# Mutations in a minibinder against an HTH cro/C1-type domain protein

The starting design is a 90-residue minibinder that rests its first and third helices, and a loop preceding the third, against its target. The target is an HTH cro/C1-type domain-containing protein from an unclassified Tsarbombavirus, or possibly one domain of that protein.

Target sequence: MTNKKTTKSTATPKRMKKYRMDKGFTIYTLAERLGVDESSVCNWENGQKYPRRGNLMALEDTLGVSYRELFEDLTPEEMREIDNRRYKREQA

Starting design: NAREVKRAHLRRGRRIARRILKEFGLKGSRRALRIAFRIARRLVKKFMAKNKAPPENASWAEPSAYFKKLRKAMRKLRRRLRRVARKLAQ

Predicted starting complex, target first:
């Protein structure tokens, strides 16, 4: 229930986030592994930027999946599942 | 958690400090390293007192704002460290 501009136009979440979390990386540890700013990892995952070729190859190698899989949009169900991981942890 | 986030920011601050000291010919100076690391630690502490790190799965817009502020804070750290390194190299 956010305004359309905030919810729809600011970001298209990418499956990269799921794969990063599945491998046990935080944004901080992945950024450190790749030698990039945390903002770069965040921007890639939220669809605001796409990594340059060198970073893309390193990302594929690190997460073990191709760019085609990494940059597919998360489905609404996947987004809810990721949010539920956070919500459940906060209630505990 | 907050401890892990602080450690990550401190590691980045120390990397920045080492790189800048190298630029000014101070790579072997333990005194310069000690001073530069103290500056980085203070900046990270101040940044984290003013800015709460988002959880991993926070709303997609909020994490971007935090990391933009962090990037700006690290630029400020670089400027301060270069000023100090210049003085130490004189």
């Amino acid at each position: 229930m956010t305004n359309k501009k905030t919810t729809k136009s600011t970001a298209t979440p990418k499956r990269m986030k799921k794969y990063r979390m599945d491998k046990g990386f935080t944004i901080y540890t992945l950024a450190e592994r790749l030698g990039v700013d945390e903002s770069s990892v965040c921007n890639w995952e939220n669809g605001q930027k796409y990594p340059r070729r060198g970073n893309l190859m390193a990302l594929e190698d690190t997460l073990g999946v191709s760019y085609r899989e990494l940059f597919e949009d998360l489905t609404p169900e996947e987004m809810r599942e990721i949010d539920n991981r956070r919500y459940k942890r906060e209630q505990a | 958690n907050a401890r892990e986030v602080k450690r990550a920011h401190l590691r980045r601050g120390r990397r920045i400090a080492r790189r800048i000291l190298k630029e000014f010919g101070l790579k072997g100076s333990r005194r310069a390293l000690r001073i530069a690391f103290r500056i980085a630690r203070r900046l990270v502490k101040k940044f984290m007192a003013k800015n709460k790190a988002p959880p991993e799965n926070a709303s997609w817009a909020e994490p971007s704002a935090y990391f933009k502020k962090l990037r700006k804070a690290m630029r400020k750290l670089r400027r301060r460290l270069r000023r100090v390194a210049r003085k130490l190299a004189q």

All structures and binding changes described here are computational predictions, not experimental observations.

On binder helix 1, Val5, Ala8 and His9 lie against target Tyr28. Arg11 and Arg15 form salt bridges with target Glu32, as Arg12 does with target Asp37 and Glu38. In the binder loop, Glu56 pairs with target Arg20 and makes a backbone hydrogen bond to target Lys17, while Pro55 and Asn57 rest on target Arg86. On binder helix 3, Trp60 meets target Pro13 and Lys17, Phe67 covers target Ile27, Tyr28, Glu38, Ser39 and Cys42, and Arg71 pairs with target Asp37.

All mutations are in the binder. Each variant is made from and compared with the parent sequence, meaning the best design up to that point.

1. Glu56Asp with Phe67Trp ranks lower than the parent sequence. Aspartate keeps the charge that pairs with target Arg20 but has a shorter reach, and tryptophan brings a larger ring to the patch around target Ile27. The variant cannot be placed reliably, so neither mutation can be singled out.

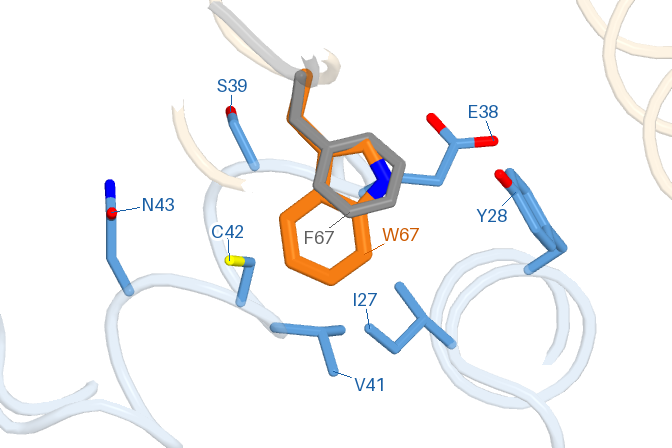
Phe67Trp, overlaid on the parent pose, near target Ile27, Tyr28 and Cys42, with the old side chain gray, the new one orange and target residues blue. Here and below, any dashes link polar atoms that lie close in one sampled model; some don't hold up in repeat predictions, and the text doesn't count them.

2. With Val5Leu and Ala58Leu, the modelled interaction gets weaker. Val5 sits against target Tyr28, whereas Ala58 only grazes target Lys17 and Arg86. Both replacements add bulk, so crowding is possible, but the pose is too uncertain to show it.

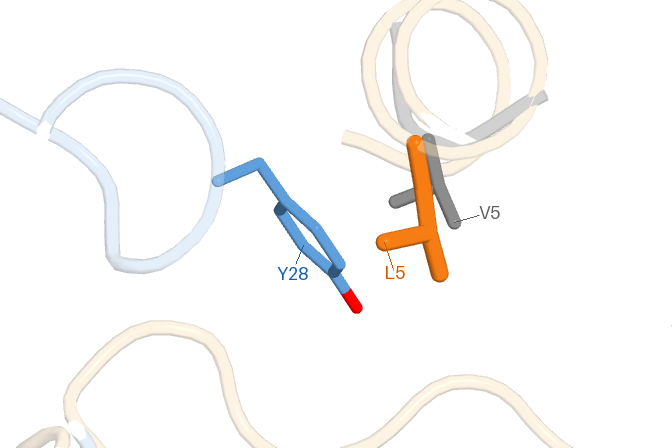
Val5Leu beside target Tyr28, overlaid on the parent pose.

3. Glu56Lys is computed to be unfavorable. It puts a positive charge where glutamate forms a salt bridge with target Arg20. No dependable pose emerges, but exchanging attraction for repulsion is a plausible cause.

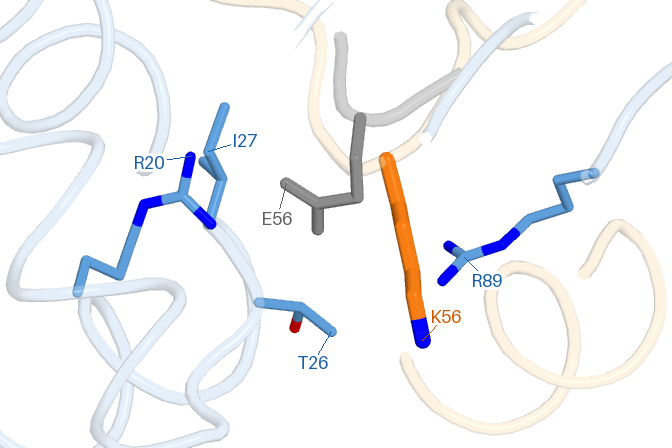
Glu56Lys with target Arg20, Thr26, Ile27 and Arg89.

4. Arg11Met with Glu56Asp ranks about level with the parent sequence and is not kept. Methionine cannot reproduce the salt bridge from Arg11 to target Glu32, while aspartate could still attract target Arg20. Although the placement is uncertain, the result suggests that this bridge is dispensable and the shorter acid tolerated, unless their effects cancel.

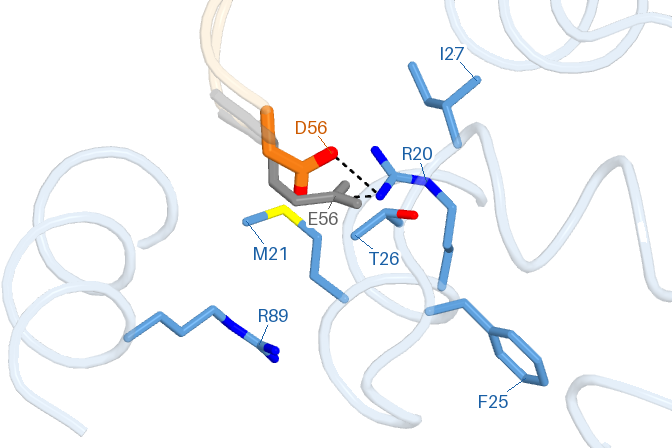
Glu56Asp near target Arg20, Met21 and Ile27.

5. Phe67Trp alone ranks worse. Phenylalanine fits among target Ile27, Tyr28, Glu38, Ser39 and Cys42, and the larger indole may match that surface poorly, though its contacts are unresolved. This mutation could also account for the loss in variant 1.

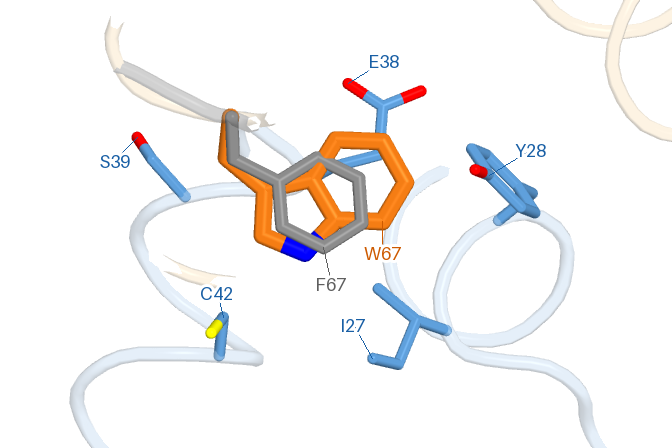
Phe67Trp, superimposed on the parent pose, among target Ile27, Tyr28, Glu38, Ser39 and Cys42.

6. Combining Arg11Met and Phe67Leu weakens the modelled interaction. The pair removes a charge facing target Glu32 and the flat ring beside target Ile27 and Tyr28, leaving no reliable pose. Because Arg11Met is tolerated in variant 4, the ring is the likelier loss, although it is not tested separately here.

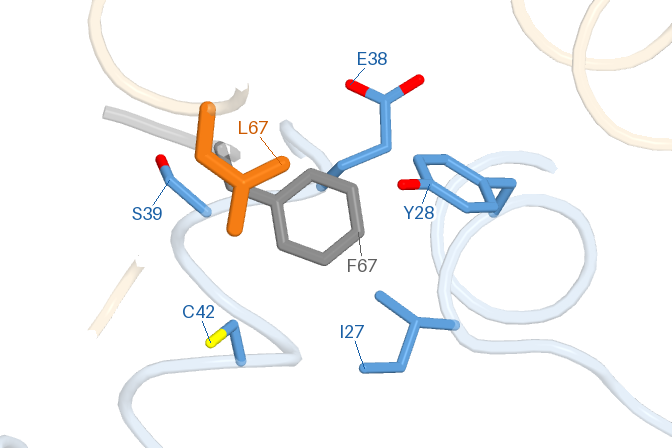
Phe67Leu with target Ile27, Tyr28, Glu38, Ser39 and Cys42.

7. Pro55Arg leaves the ranking essentially unchanged, and the parent sequence stays. Proline rests on target Arg86. The new arginine forms a salt bridge with target Glu90 but also brings its positive charge close to that same Arg86, so attraction and repulsion may offset each other.

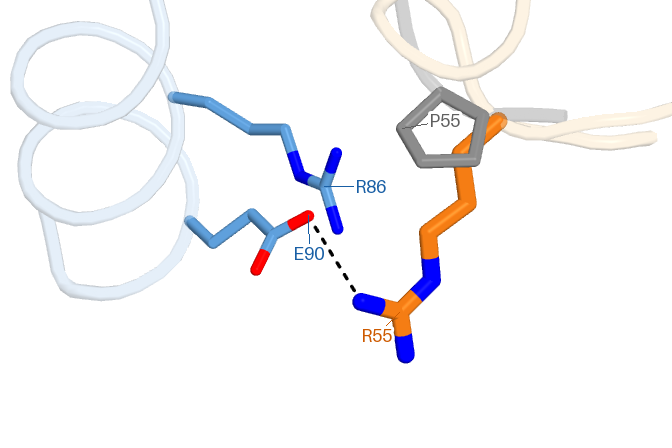
Pro55Arg with target Arg86 and Glu90.

8. The variant carrying Glu56Arg and Arg71Lys ranks lower. Lysine preserves the charge that pairs with target Asp37, whereas Arg56 reverses the charge facing target Arg20. The new contacts cannot be assigned, but the resemblance to variant 3 points toward the reversal.

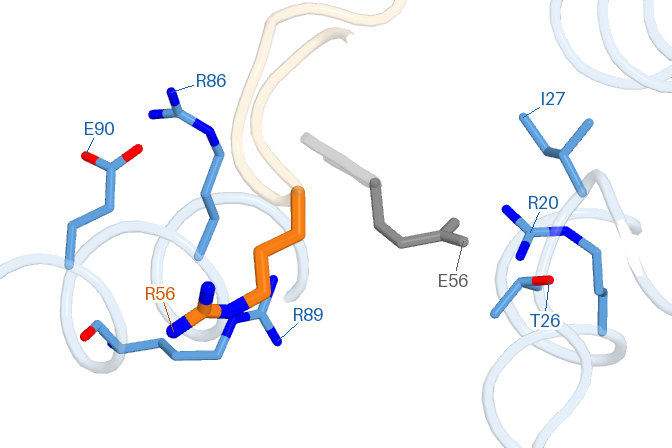
Glu56Arg, overlaid on the parent pose, near target Arg20, Arg86 and Arg89.

9. Arg15Glu with Glu56Tyr is computed to be unfavorable. The first places an acid opposite target Glu32, and the second removes the acidic partner of target Arg20. Either disrupted salt bridge could matter, and the uncertain pose does not distinguish them.

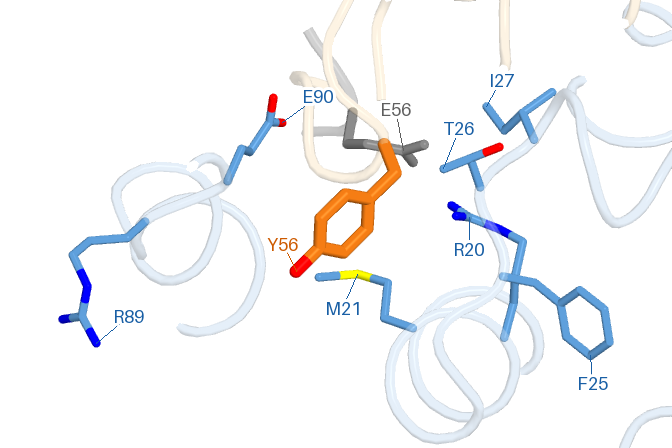
Glu56Tyr near target Arg20, Met21 and Phe25.

10. Ala53Ile ranks worse than the parent sequence. This loop alanine makes only glancing contact with target Tyr28. A bulky, branched side chain might crowd the tyrosine or alter the loop, but there is no trustworthy pose to explain the result.

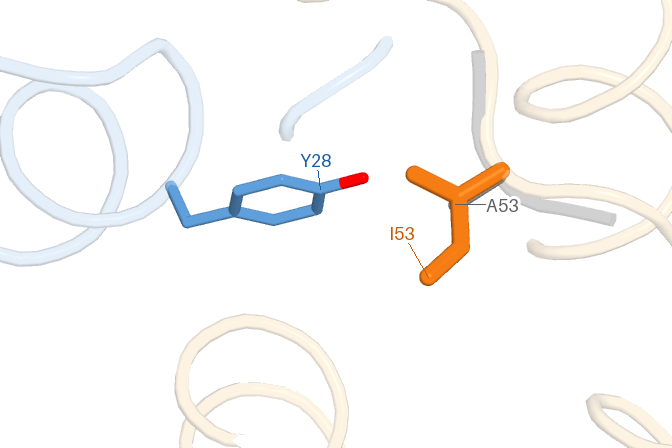
Ala53Ile beside target Tyr28, superimposed on the parent pose.

11. With Ala53Thr and Trp60Tyr, the modelled interaction gets weaker. Position 53 again gains a branched side chain near target Tyr28, and the ring lying on target Pro13 and Lys17 shrinks. The geometry is unresolved, and either change may contribute.

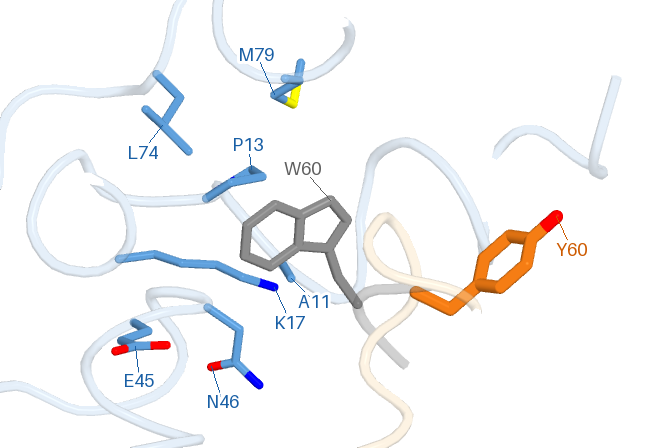
Trp60Tyr, overlaid on the parent pose, near target Pro13, Lys17 and Asn46.

12. Glu56Arg by itself ranks lower. Like lysine, arginine cannot replace the salt bridge to target Arg20. Its placement is doubtful, but the agreement between the two basic residues suggests that this site disfavors positive charge.

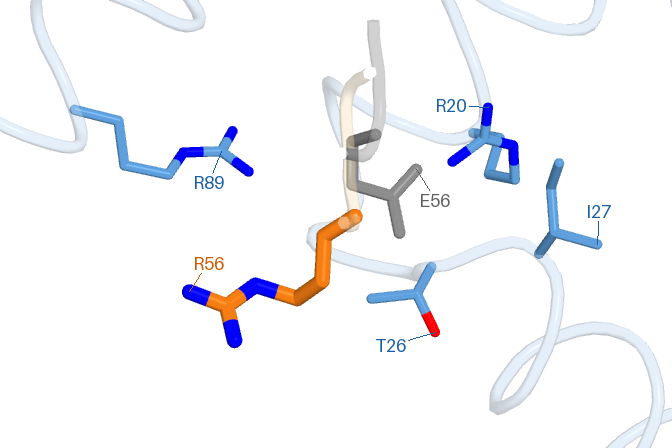
Glu56Arg with target Arg20, Thr26, Ile27 and Arg89.

13. Phe67Met together with Leu70Asn is computed to be unfavorable. A flexible chain replaces the ring on the patch around target Ile27, and a polar amide replaces a leucine that just reaches target Glu38. Poorer nonpolar packing is a reasonable inference, though no settled pose confirms it.

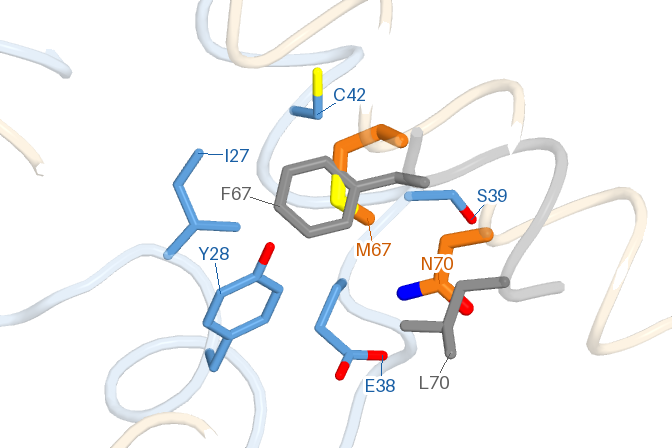
Phe67Met and Leu70Asn with target Ile27, Tyr28, Glu38, Ser39 and Cys42.

14. Arg12Phe ranks about the same and is not carried forward. Phenylalanine cannot form the salt bridges that arginine makes with target Asp37 and Glu38. Those bridges may contribute little, or the ring may compensate in a way the uncertain structure does not reveal.

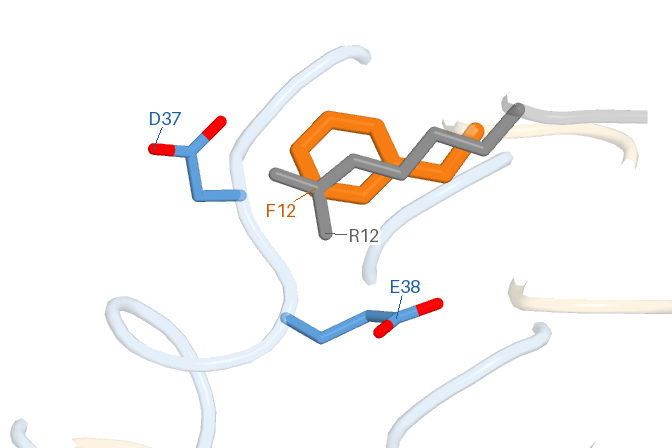
Arg12Phe with target Asp37 and Glu38.

15. Phe67Gln weakens the modelled interaction. A polar amide probably covers target Ile27, Tyr28 and Cys42 less well than a phenyl ring, although the variant has no reliable placement. Together with the earlier replacements, this suggests a preference for both the size and the nonpolar face of phenylalanine.

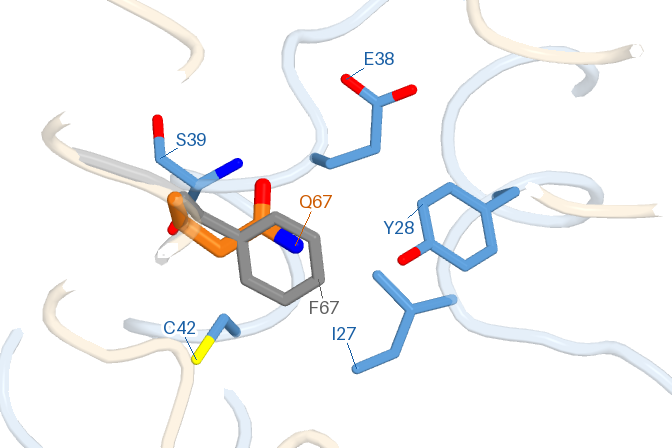
Phe67Gln, overlaid on the parent pose, near target Ile27, Tyr28 and Cys42.

16. His9Leu with Pro63Gln ranks far higher and becomes the parent sequence. Leucine keeps histidine's contact with target Tyr28 and offers it a wholly nonpolar surface. Where Pro63 only brushes target Cys42, glutamine forms a hydrogen bond to target Asn46. Elsewhere, binder Trp60 gains contact with target Ala11, and binder Tyr66 now packs against and hydrogen-bonds to target Tyr28. Removing a proline may let helix 3 settle more closely, but the contributions of the two mutations cannot be separated.

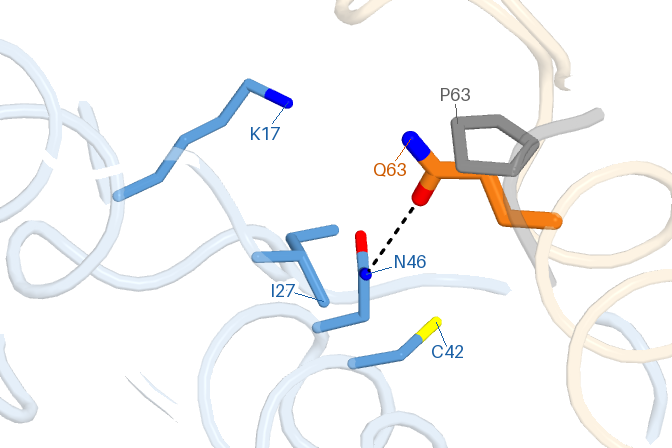
Pro63Gln with target Lys17, Ile27, Cys42 and Asn46.

17. Adding Leu33Lys and Trp60Tyr makes the modelled interaction stronger, and both are kept. Position 33, on helix 2, has no persistent target contact before or after. In the parent sequence, Trp60 now lies against target Ser9, Ala11, Asn46 and Gln48. Tyrosine gives up the serine contact, adds target Cys42 and hydrogen-bonds to target Asn43, while binder Tyr66 loses its hydrogen bond to target Tyr28. These contacts suggest a role for Tyr60 without isolating it. The same mutation is part of the lower-ranked variant 11, so its surroundings or the accompanying mutation probably matter.

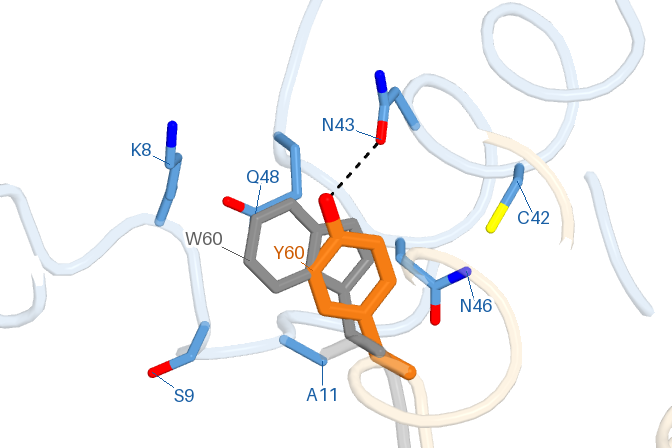
Trp60Tyr near target Ala11, Cys42, Asn43, Asn46 and Gln48.

18. Met74Trp is computed to be favorable and joins the parent sequence. Methionine makes no consistent contact, whereas tryptophan hydrogen-bonds to target Glu38. Its large ring carries an NH donor suited to an acidic partner, which plausibly explains the gain. Binder Arg12 also comes to rest on that glutamate, and binder Glu56 exchanges packing against target Arg86 for target Met21.

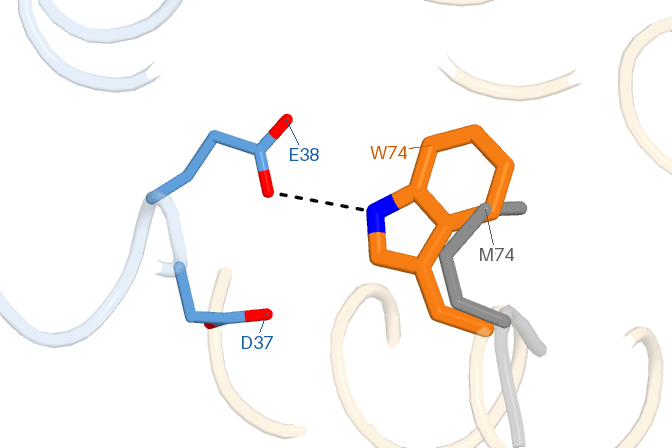
Met74Trp with target Asp37 and Glu38.

19. Glu56Lys, made in the updated parent sequence, ranks worse. Glutamate has a salt bridge to target Arg20, a backbone hydrogen bond to target Lys17 and contact with target Met21, which together appear to outweigh its closeness to the like-charged target Glu45. Lysine merely skims target Lys17 and Arg85. The losses extend to helix 3, where binder Tyr60 releases target Cys42 and Asn43, and binder Tyr66 no longer packs against target Tyr28.

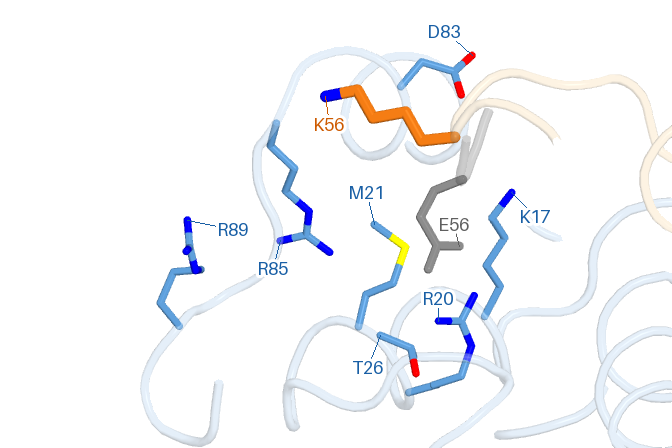
Glu56Lys near target Lys17, Arg20, Met21 and Arg85.

The best design overall is variant 18, which carries His9Leu, Leu33Lys, Trp60Tyr, Pro63Gln and Met74Trp. It ranks far higher than the starting design. Its interface is predicted with confidence, and in this final model the hydrogen bond from binder Tyr66 to target Tyr28 is present.

Final design: NAREVKRALLRRGRRIARRILKEFGLKGSRRAKRIAFRIARRLVKKFMAKNKAPPENASYAEQSAYFKKLRKAWRKLRRRLRRVARKLAQ

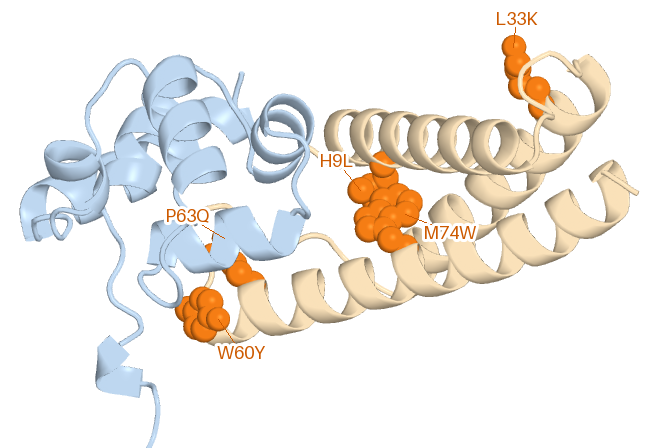
The whole final complex, with the target pale blue, the binder pale orange and side chains that differ from the start shown as orange spheres.

Against this target, the predictions favor a binder that surrounds target Tyr28 with nonpolar side chains at positions 5, 8 and 9 and with the rings of Tyr66 and Phe67. They also favor an acid at binder position 56, opposite target Arg20. Along helix 3, the best design has side chains that can reach and hydrogen-bond to polar partners: Tyr60 to target Asn43, Gln63 to target Asn46 and Trp74 to target Glu38. Of these, only Trp74 has its benefit isolated. Binder arginines 11, 12 and 15 complement target Glu32, Asp37 and Glu38, although variants lacking Arg11 or Arg12 can hold their rank.

The predictions most clearly disfavor a positive charge at position 56 and the replacement of Phe67, since every variant with a larger, aliphatic or polar residue there ranks lower. More tentatively, they argue against branched side chains at position 53 and against enlarging positions 5 and 58 together.